# Tuning an antibody Fv against a VbhA domain protein

The target is an antitoxin VbhA domain-containing protein from Alphaproteobacteria: MPKSVYDRGLLKPADIAKLQRVFDEACRRREASPDSAEAREIALNLLALHNAGMIEEDMLMEAVGFRRLEPKSA

The starting design is an antibody Fv: VH: DVQLVESGGGLVQPGGSRKLSCAASGFTFSDYEMHWVRQAPEKGLEWVAYISSDGNNKYYADTVKGRFTISRDNPKNTLFLQMTSLRSEDTAMYYCAREAIYTELGVFYLDVWGAGTTVTVSS VL: DIQLTQSPASLAVSLGQRVTISCRASESLSFLGFSYLQWYQQKPGQPPKLLIYAASRLESGVPARFSGSGSGTDFSLNIHPVEEDDIAMYFCQQSFSSRGTFGGGTKLEIK

Co-folded model of the target and the binder:
């Protein structure tokens, strides 16, 4: 579990900038306020995809640019 | 009770050295990142140093870099600040503070503070 | 390092009034919709006490008359209604970087 996203070796500055760009555009496309539950879902999905090895900005944008309707509880 | 108790302050001459200790109790010390924060008389708070839970990552304020060393002894539940080449500007109350563990996106904050120990640098 | 500018430096208000304290950062403290900005209260003779983390989340045990807002570079602490117990210094702190710097502080007094 990361204790900080930006200074413990989990994300480099370029990764931070890239993920932020994708997050901002995904929120714009889905008309989600940055403090909404939908924006939180986008953020968590982006981090999960990045941690799973998806580093290409275009691929990240394709993955989170549209809402998917699926169960979230286990 | 979660508690942090600083010690080792006192009067010291310019150019001198002093080692502060912070004894932790009531929590699993080795799970927590730790900080030193200081406050000069009638002034604001100044972050001084950070150490990761395993002791392997350390960061310092520019005002103390090269003169202060943060360290920890996890088996003894103790945090340290070794200060050298002390200046009058280092006169302050020194607090140790625990960084909270937060599970989303690595947001962190200082949730437990000690009462502080005073270092006075005076000729 | 990230600089935090608080305003006002001090203020005096009457009991029951609303207080707004500002904290402005030299660069954005937001990442993926989260804000890395905390507020601390320091009563005279006491160590600092956490009030709010992540800009708007109230720490357990902190009265609901405290609230936080803002994002990016501009943040506010709001106290309403102000009570005698609120005489203190208030500090913002950024945790966007591991060099978690503080604002200069705001002194709140009661008229």
């Amino acid at each position: 579990m990361p204790k900080s996203v930006y200074d413990r070796g989990l994300l480099k500055p370029a990764d931070i900038a890239k993920l932020q760009r994708v997050f901002d555009e995904a929120c714009r496309r889905r008309e989600a306020s940055p403090d909404s539950a939908e924006a939180r879902e986008i953020a968590l999905n982006l981090l999960a995809l990045h941690n799973a090895g998806m580093i290409e900005e275009d691929m990240l944008m394709e993955a989170v640019g549209f809402r998917r309707l699926e169960p979230k509880s286990a | 009770d979660v508690q942090l108790v600083e010690s080792g302050g006192g009067l010291v001459q310019p150019g001198g050295s002093r080692k502060l200790s912070c004894a932790a109790s009531g929590f699993t010390f080795s799970d927590y990142e730790m900080h030193w924060v200081r406050q000069a008389p009638e002034k604001g708070l100044e972050w001084v140093a950070y150490i990761s839970s395993d002791g392997n990552n350390k960061y310092y304020a520019d005002t103390v870099k090269g003169r202060f060393t943060i360290s920890r002894d996890n088996p003894k539940n103790t945090l340290f600040l070794q200060m050298t080449s002390l200046r009058s500007e280092d006169t302050a109350m020194y607090y140790c503070a625990r960084e909270a563990i937060y599970t989303e996106l690595g947001v962190f904050y200082l949730d437990v503070w000690g009462a502080g120990t005073t270092v006075t640098v005076s000729s | 390092d990230i600089q935090l500018t608080q305003s006002p430096a001090s203020l005096a208000v009457s009991l029951g009034q609303r207080v707004t304290i500002s904290c402005r950062a030299s660069e954005s403290l937001s990442f993926l919709g989260f804000s890395y900005l905390q507020w601390y209260q320091q009563k005279p003779g006491q160590p600092p006490k956490l009030l709010i983390y992540a800009a708007s989340r109230l720490e357990s045990g902190v009265p609901a008359r405290f609230s936080g807002s803002g994002s990016g570079t501009d943040f506010s602490l709001n106290i309403h209604p102000v009570e005698e117990d609120d005489i203190a210094m208030y500090f913002c702190q950024q945790s966007f970087s591991s060099r978690g710097t503080f604002g200069g502080g705001t002194k709140l007094e009661i008229k």

Numbering runs sequentially along each chain. Antibody residues carry a VH or VL prefix, and all others belong to the target. The structures and binding changes here are all computed, with nothing measured in the lab.

The Fv starts out spanning the target's N-terminal segment and neighboring helices. VH E33 and VH E99 form salt bridges with R8, while VH E104 pairs with R40. VH F108 rests on S4, and CDR-L1 lays VL F31 against V5, L11 and I16, and VL L32 against L19, F23, A43 and L47.

## 1. VL F31Y

With VL F31Y in CDR-L1, the design ranks better. The ring keeps L11 and I16 and trades V5 for P2 and Q20, while the tyrosine hydrogen-bonds to the I16 backbone. These gains may outweigh VL L32 losing A43 and its hydrogen bond to Q20. This becomes the working design.

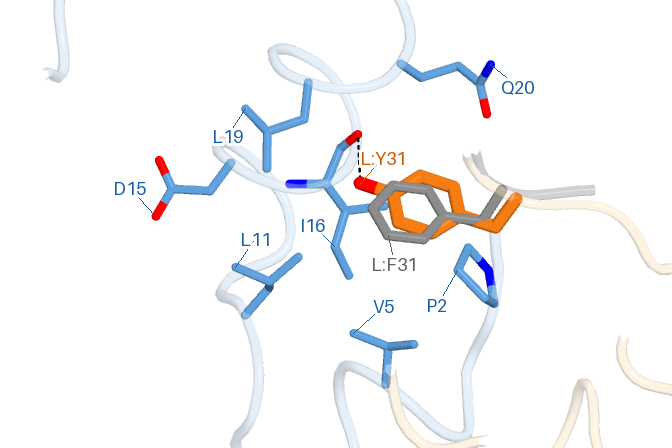
VL F31Y near P2, L11, I16 and Q20, with the old side chain gray, the new one orange and target residues blue. Throughout, dashed lines are the polar contacts of just the one model drawn; only those that persist from model to model count as bonds in the text.

## 2. VH Y59K and VL L32I

Pairing VH Y59K with VL L32I leaves the ranking about the same. The lysine in CDR-H2 adds a salt bridge to D7, and the isoleucine keeps F23 and L47 but exchanges L19 for Q20 and A43. Gains and losses may cancel, and neither mutation is kept.

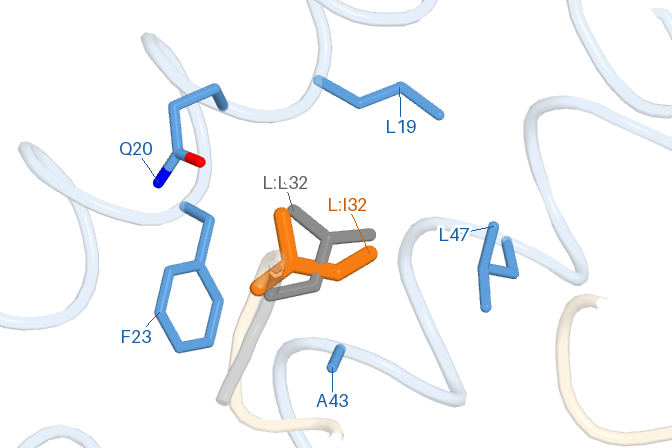
VL L32I beside L19, Q20, F23, A43 and L47.

## 3. VH L105G and VH G106F

VH L105G and VH G106F, neighbors in CDR-H3, together rank better. VH 105 gives up L47, but where glycine only grazed the target, VH F106 now packs against V5, L10 and L11. VH F108 also reaches V5 and L10. Covering this hydrophobic patch is a plausible explanation, though neither mutation is tested alone. Both carry forward.

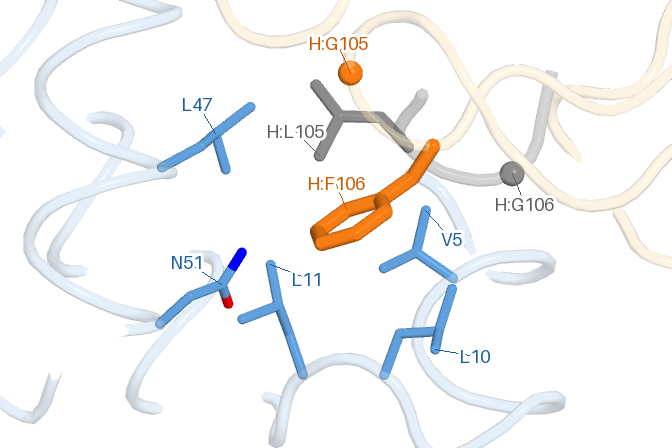
VH L105G and VH G106F with V5, L10, L11 and L47.

## 4. VL Y31F and VL S95L

The design combining VL Y31F and VL S95L ranks better. The restored phenylalanine drops the I16 hydrogen bond but regains L11, and VL L32 recovers its backbone hydrogen bond to Q20. In CDR-L3, VL 95 bonds to S4 through its backbone, as before. Credit can't be divided, but the tyrosine hydroxyl appears dispensable here. Both mutations join the working design.

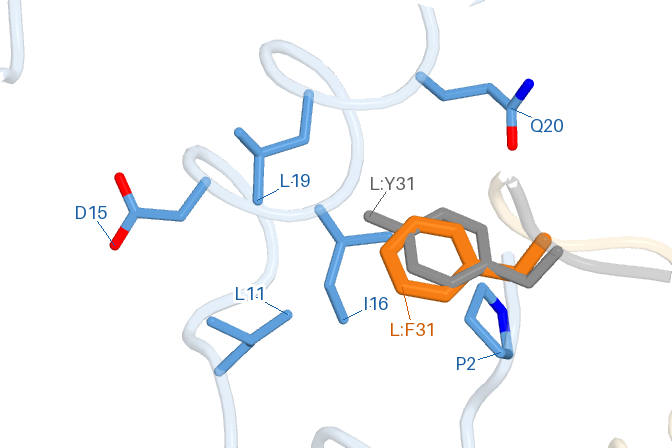
VL Y31F among P2, L11, I16 and Q20.

## 5. VL L32G and VL F34Y

VL L32G plus VL F34Y ranks far worse. Glycine has no side chain to replace leucine against L19, Q20, F23 and L47. The ring at VL 34 moves from R40 to Q20, and the Fv binds in a different predicted pose, perhaps for want of a hydrophobic anchor.

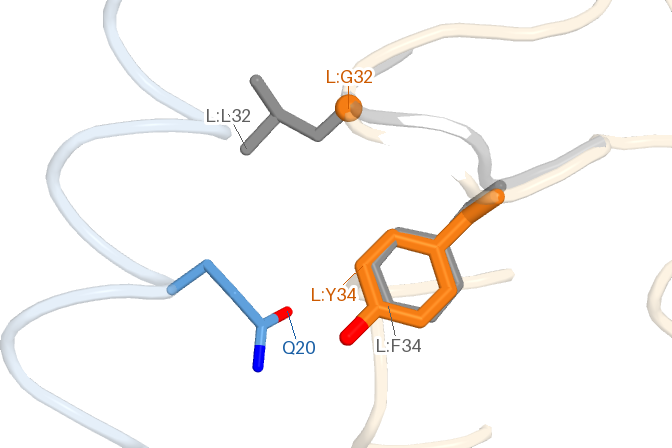
VL L32G and VL F34Y near Q20, with the old binder overlaid on the new pose.

## 6. VH F108W and VL L32E

Introducing VH F108W and VL L32E makes the design rank far worse. No reliable pose emerges, so the new contacts are unknown. Tryptophan might crowd the space phenylalanine fills among S4, V5, R8 and L10, and glutamate would bring a charge to leucine's largely nonpolar site.

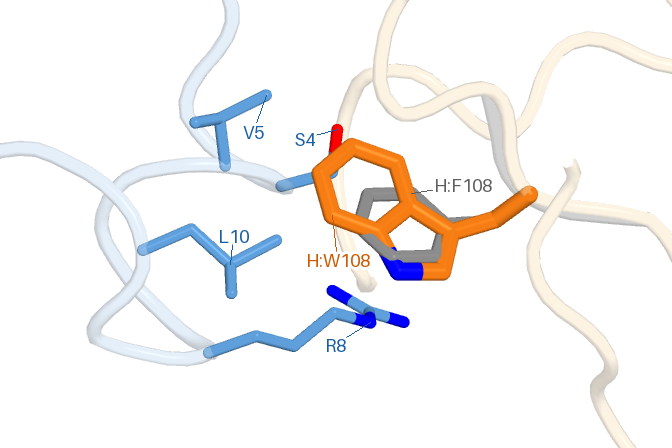
VH F108W beside S4, V5, R8 and L10, with the variant overlaid on the earlier pose.

## 7. VH E99N and VH F108D

The CDR-H3 pair VH E99N and VH F108D ranks far worse. Neutral asparagine loses the R8 salt bridge, and aspartate replaces the ring's packing with a hydrogen bond to Y6. The pose shifts and VH Y59 lets go of D7. The new contacts evidently don't compensate.

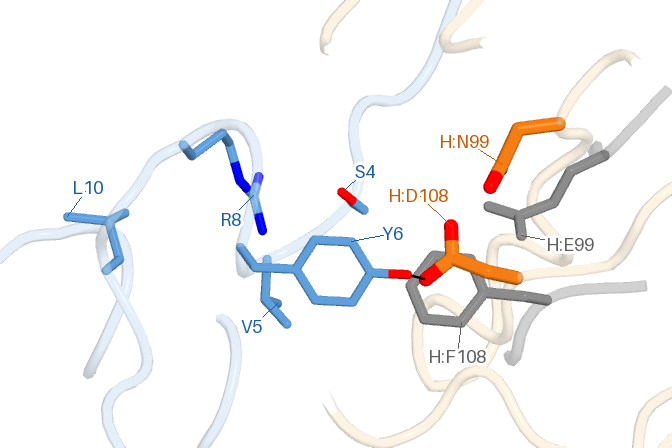
VH E99N and VH F108D with S4, V5, Y6, R8 and L10.

## 8. VH E99F

On its own, VH E99F ranks far worse. The salt bridge disappears, the ring hardly reaches R8, and VH Y50 loses its packing on that arginine too. This suggests that R8 needs an acidic partner here, which hydrophobic bulk cannot replace.

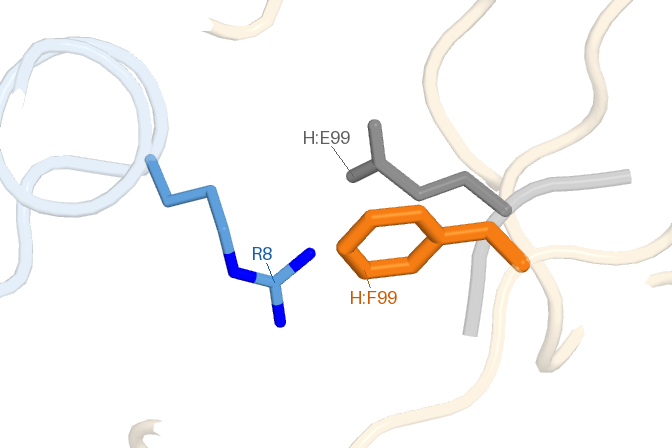
VH E99F next to R8.

## 9. VL F96N and VL S98N

Two CDR-L3 mutations, VL F96N and VL S98N, rank worse together. VL N96 keeps the backbone hydrogen bonds to K3 and S4 but swaps packing on M1 for a hydrogen bond to its backbone. VL N98 still bonds to R8, yet loses serine's hold on D7. Either loss could be responsible.

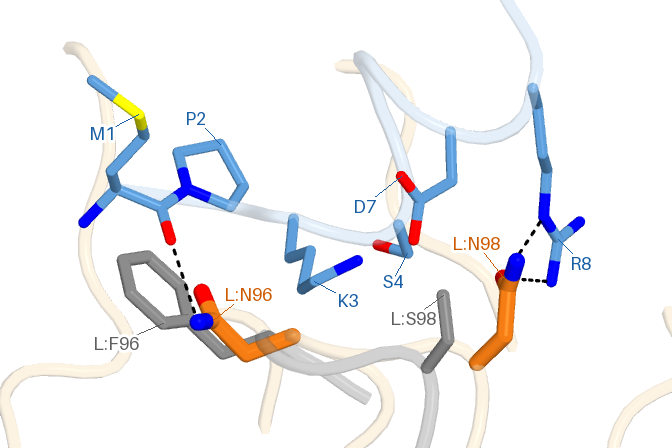
VL F96N and VL S98N along M1, P2, K3, S4, D7 and R8.

## 10. VH F108L and VL L32E

When VH F108L accompanies VL L32E, the design ranks far worse, and its placement on the target is uncertain. Design 6 shares both the glutamate and this result, making a charge near L19, F23 and L47 the common suspect. Both designs also remove VH F108, however, so the cause stays open.

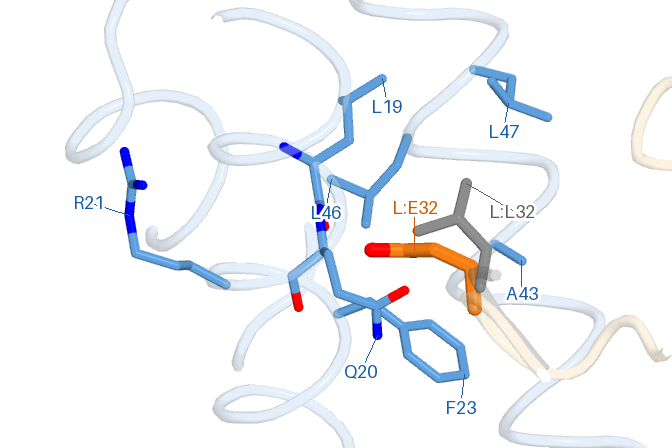
VL L32E facing L19, F23 and L47, with the variant overlaid on the earlier pose.

## 11. VL F96Y

VL F96Y ranks about level with the working design. Tyrosine preserves the packing on M1 and P2 and the backbone bonds to K3 and S4. Its extra hydrogen bond to the M1 backbone brings no clear benefit, perhaps because chain ends tend to be mobile. Phenylalanine stays.

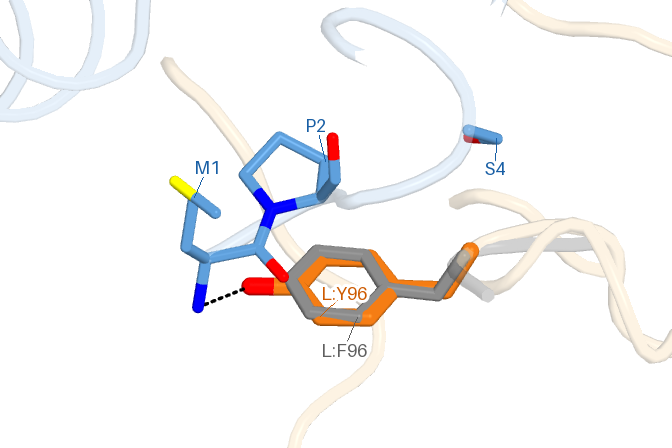
VL F96Y beside M1, P2 and S4.

## 12. VL F34P

Changing CDR-L1 with VL F34P ranks far worse. Phenylalanine lies against R40, whereas proline makes no lasting contact. CDR-H3 suffers too, as VH E104 leaves L44 and VH F106 leaves V5 and L11. The cause could be the missing ring, proline's constraint on the loop, or both.

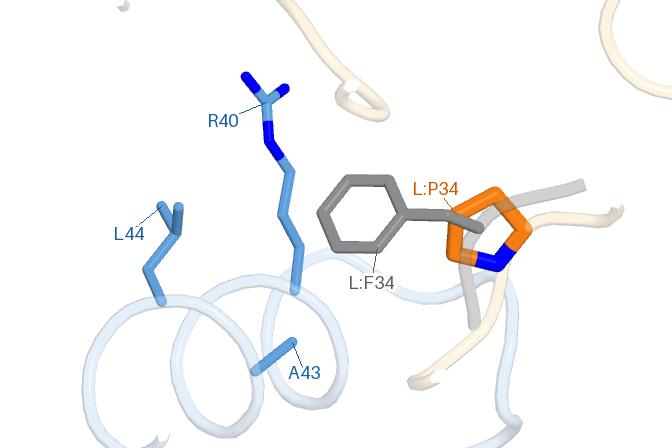
VL F34P near R40, A43 and L44.

## 13. VL L32V

The conservative mutation VL L32V ranks worse. Valine touches the same target residues as leucine and keeps the Q20 hydrogen bond, while the neighboring rings rearrange a little. The contacts offer no clear explanation, though a shorter side chain may fill the site less snugly.

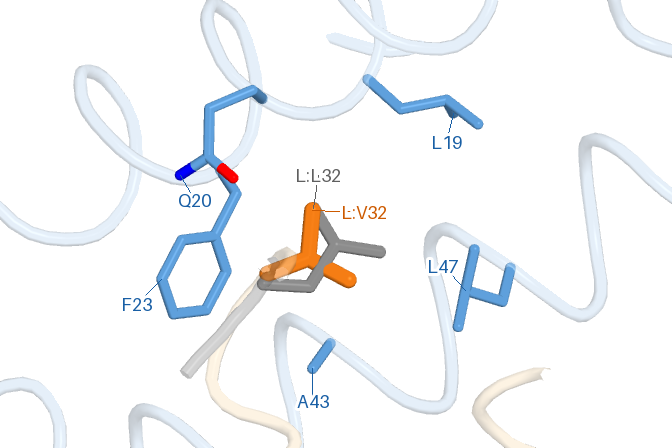
VL L32V against L19, Q20, F23 and L47.

## 14. VL F31H and VL L32M

With VL F31H and VL L32M, the design ranks far worse. The smaller, more polar histidine keeps only I16, and flexible methionine finds no stable contact in leucine's place. The pose shifts and VL F34 comes off R40, suggesting that CDR-L1 depends on shape as well as hydrophobicity.

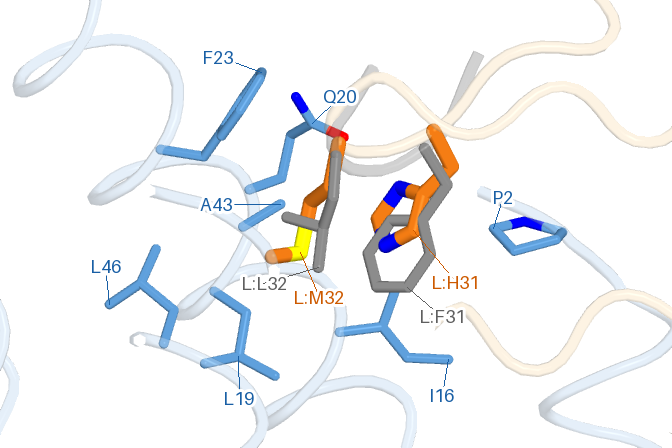
VL F31H and VL L32M with P2, I16, L19, Q20 and F23.

## 15. VH F108Y and VL F96I

VH F108Y together with VL F96I ranks far worse. Tyrosine retains S4 and R8 but loses nonpolar V5 and L10. In the shifted pose, isoleucine sits on Y6, without the former packing on M1 and P2 or the backbone bonds to K3 and S4. Either mutation might unsettle the grip on the N-terminus.

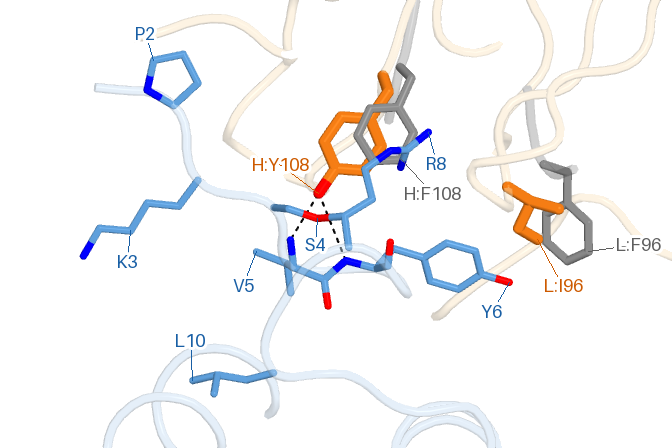
VH F108Y and VL F96I around P2, K3, S4, V5, Y6 and L10.

## 16. VH F108R and VL Y36G

Combining VH F108R with VL Y36G yields a design that ranks far worse. The arginine places a positive charge beside R8, and both positions lose their packing on V5. The pose moves as well. Charge repulsion and lost hydrophobic cover may both contribute.

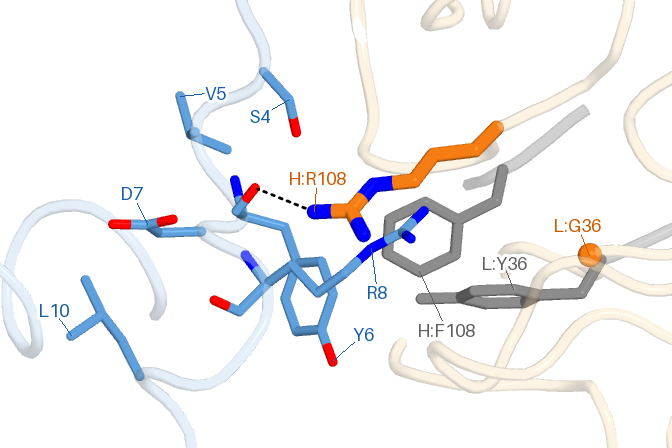
VH F108R and VL Y36G near S4, V5, R8 and L10.

## 17. VH T103S

VH T103S leaves the ranking essentially unchanged. Neither side chain holds a contact with the target from this CDR-H3 position, so removing a methyl group probably matters little. The mutation isn't kept.

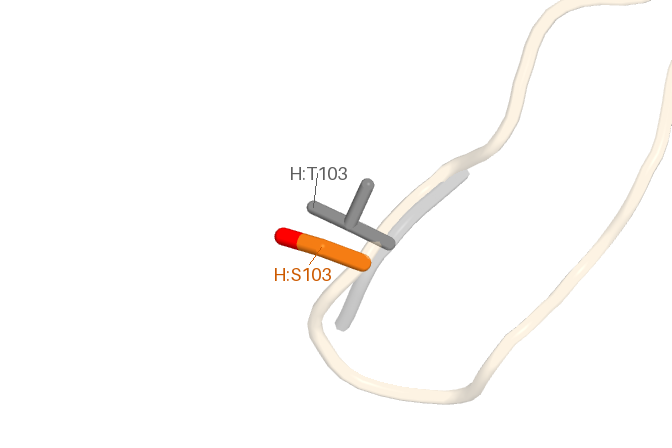
VH T103S, with no target residue close enough to draw.

## What the target wants

Design 4 is the best overall, ranking far better than the start with a confidently predicted interface. Its net mutations are VH L105G, VH G106F and VL S95L.

Final sequence: VH: DVQLVESGGGLVQPGGSRKLSCAASGFTFSDYEMHWVRQAPEKGLEWVAYISSDGNNKYYADTVKGRFTISRDNPKNTLFLQMTSLRSEDTAMYYCAREAIYTEGFVFYLDVWGAGTTVTVSS VL: DIQLTQSPASLAVSLGQRVTISCRASESLSFLGFSYLQWYQQKPGQPPKLLIYAASRLESGVPARFSGSGSGTDFSLNIHPVEEDDIAMYFCQQLFSSRGTFGGGTKLEIK

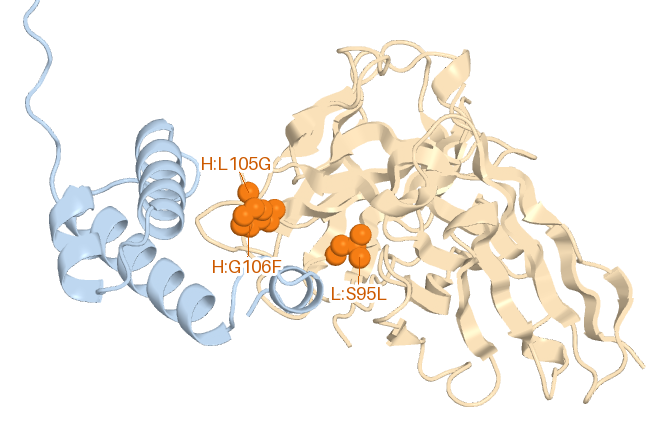
The final complex, with the target pale blue, the binder pale orange and side chains that differ from the start as orange spheres.

The predictions favor an acid at VH 99 facing R8, and phenylalanines at VH 106 and VH 108 covering the patch around V5 and L10. Every replacement of VH F108 ranks far worse, although each comes with another mutation.

In CDR-L1, they favor phenylalanine or tyrosine at VL 31 against I16, leucine at VL 32 against L19, F23 and L47, and phenylalanine at VL 34 against R40. Isoleucine at VL 32 looks tolerable in the one pairing tried. In CDR-L3, phenylalanine or tyrosine at VL 96 covers M1 and P2 while its backbone pairs with K3 and S4, and serine at VL 98 links D7 and R8.

The predictions disfavor removing the VH 99 charge, shortening VL 32 and putting proline at VL 34. Combinations that bring charge into the hydrophobic sites also fare poorly, and an extra hydrogen bond or salt bridge does not guarantee stronger predicted binding.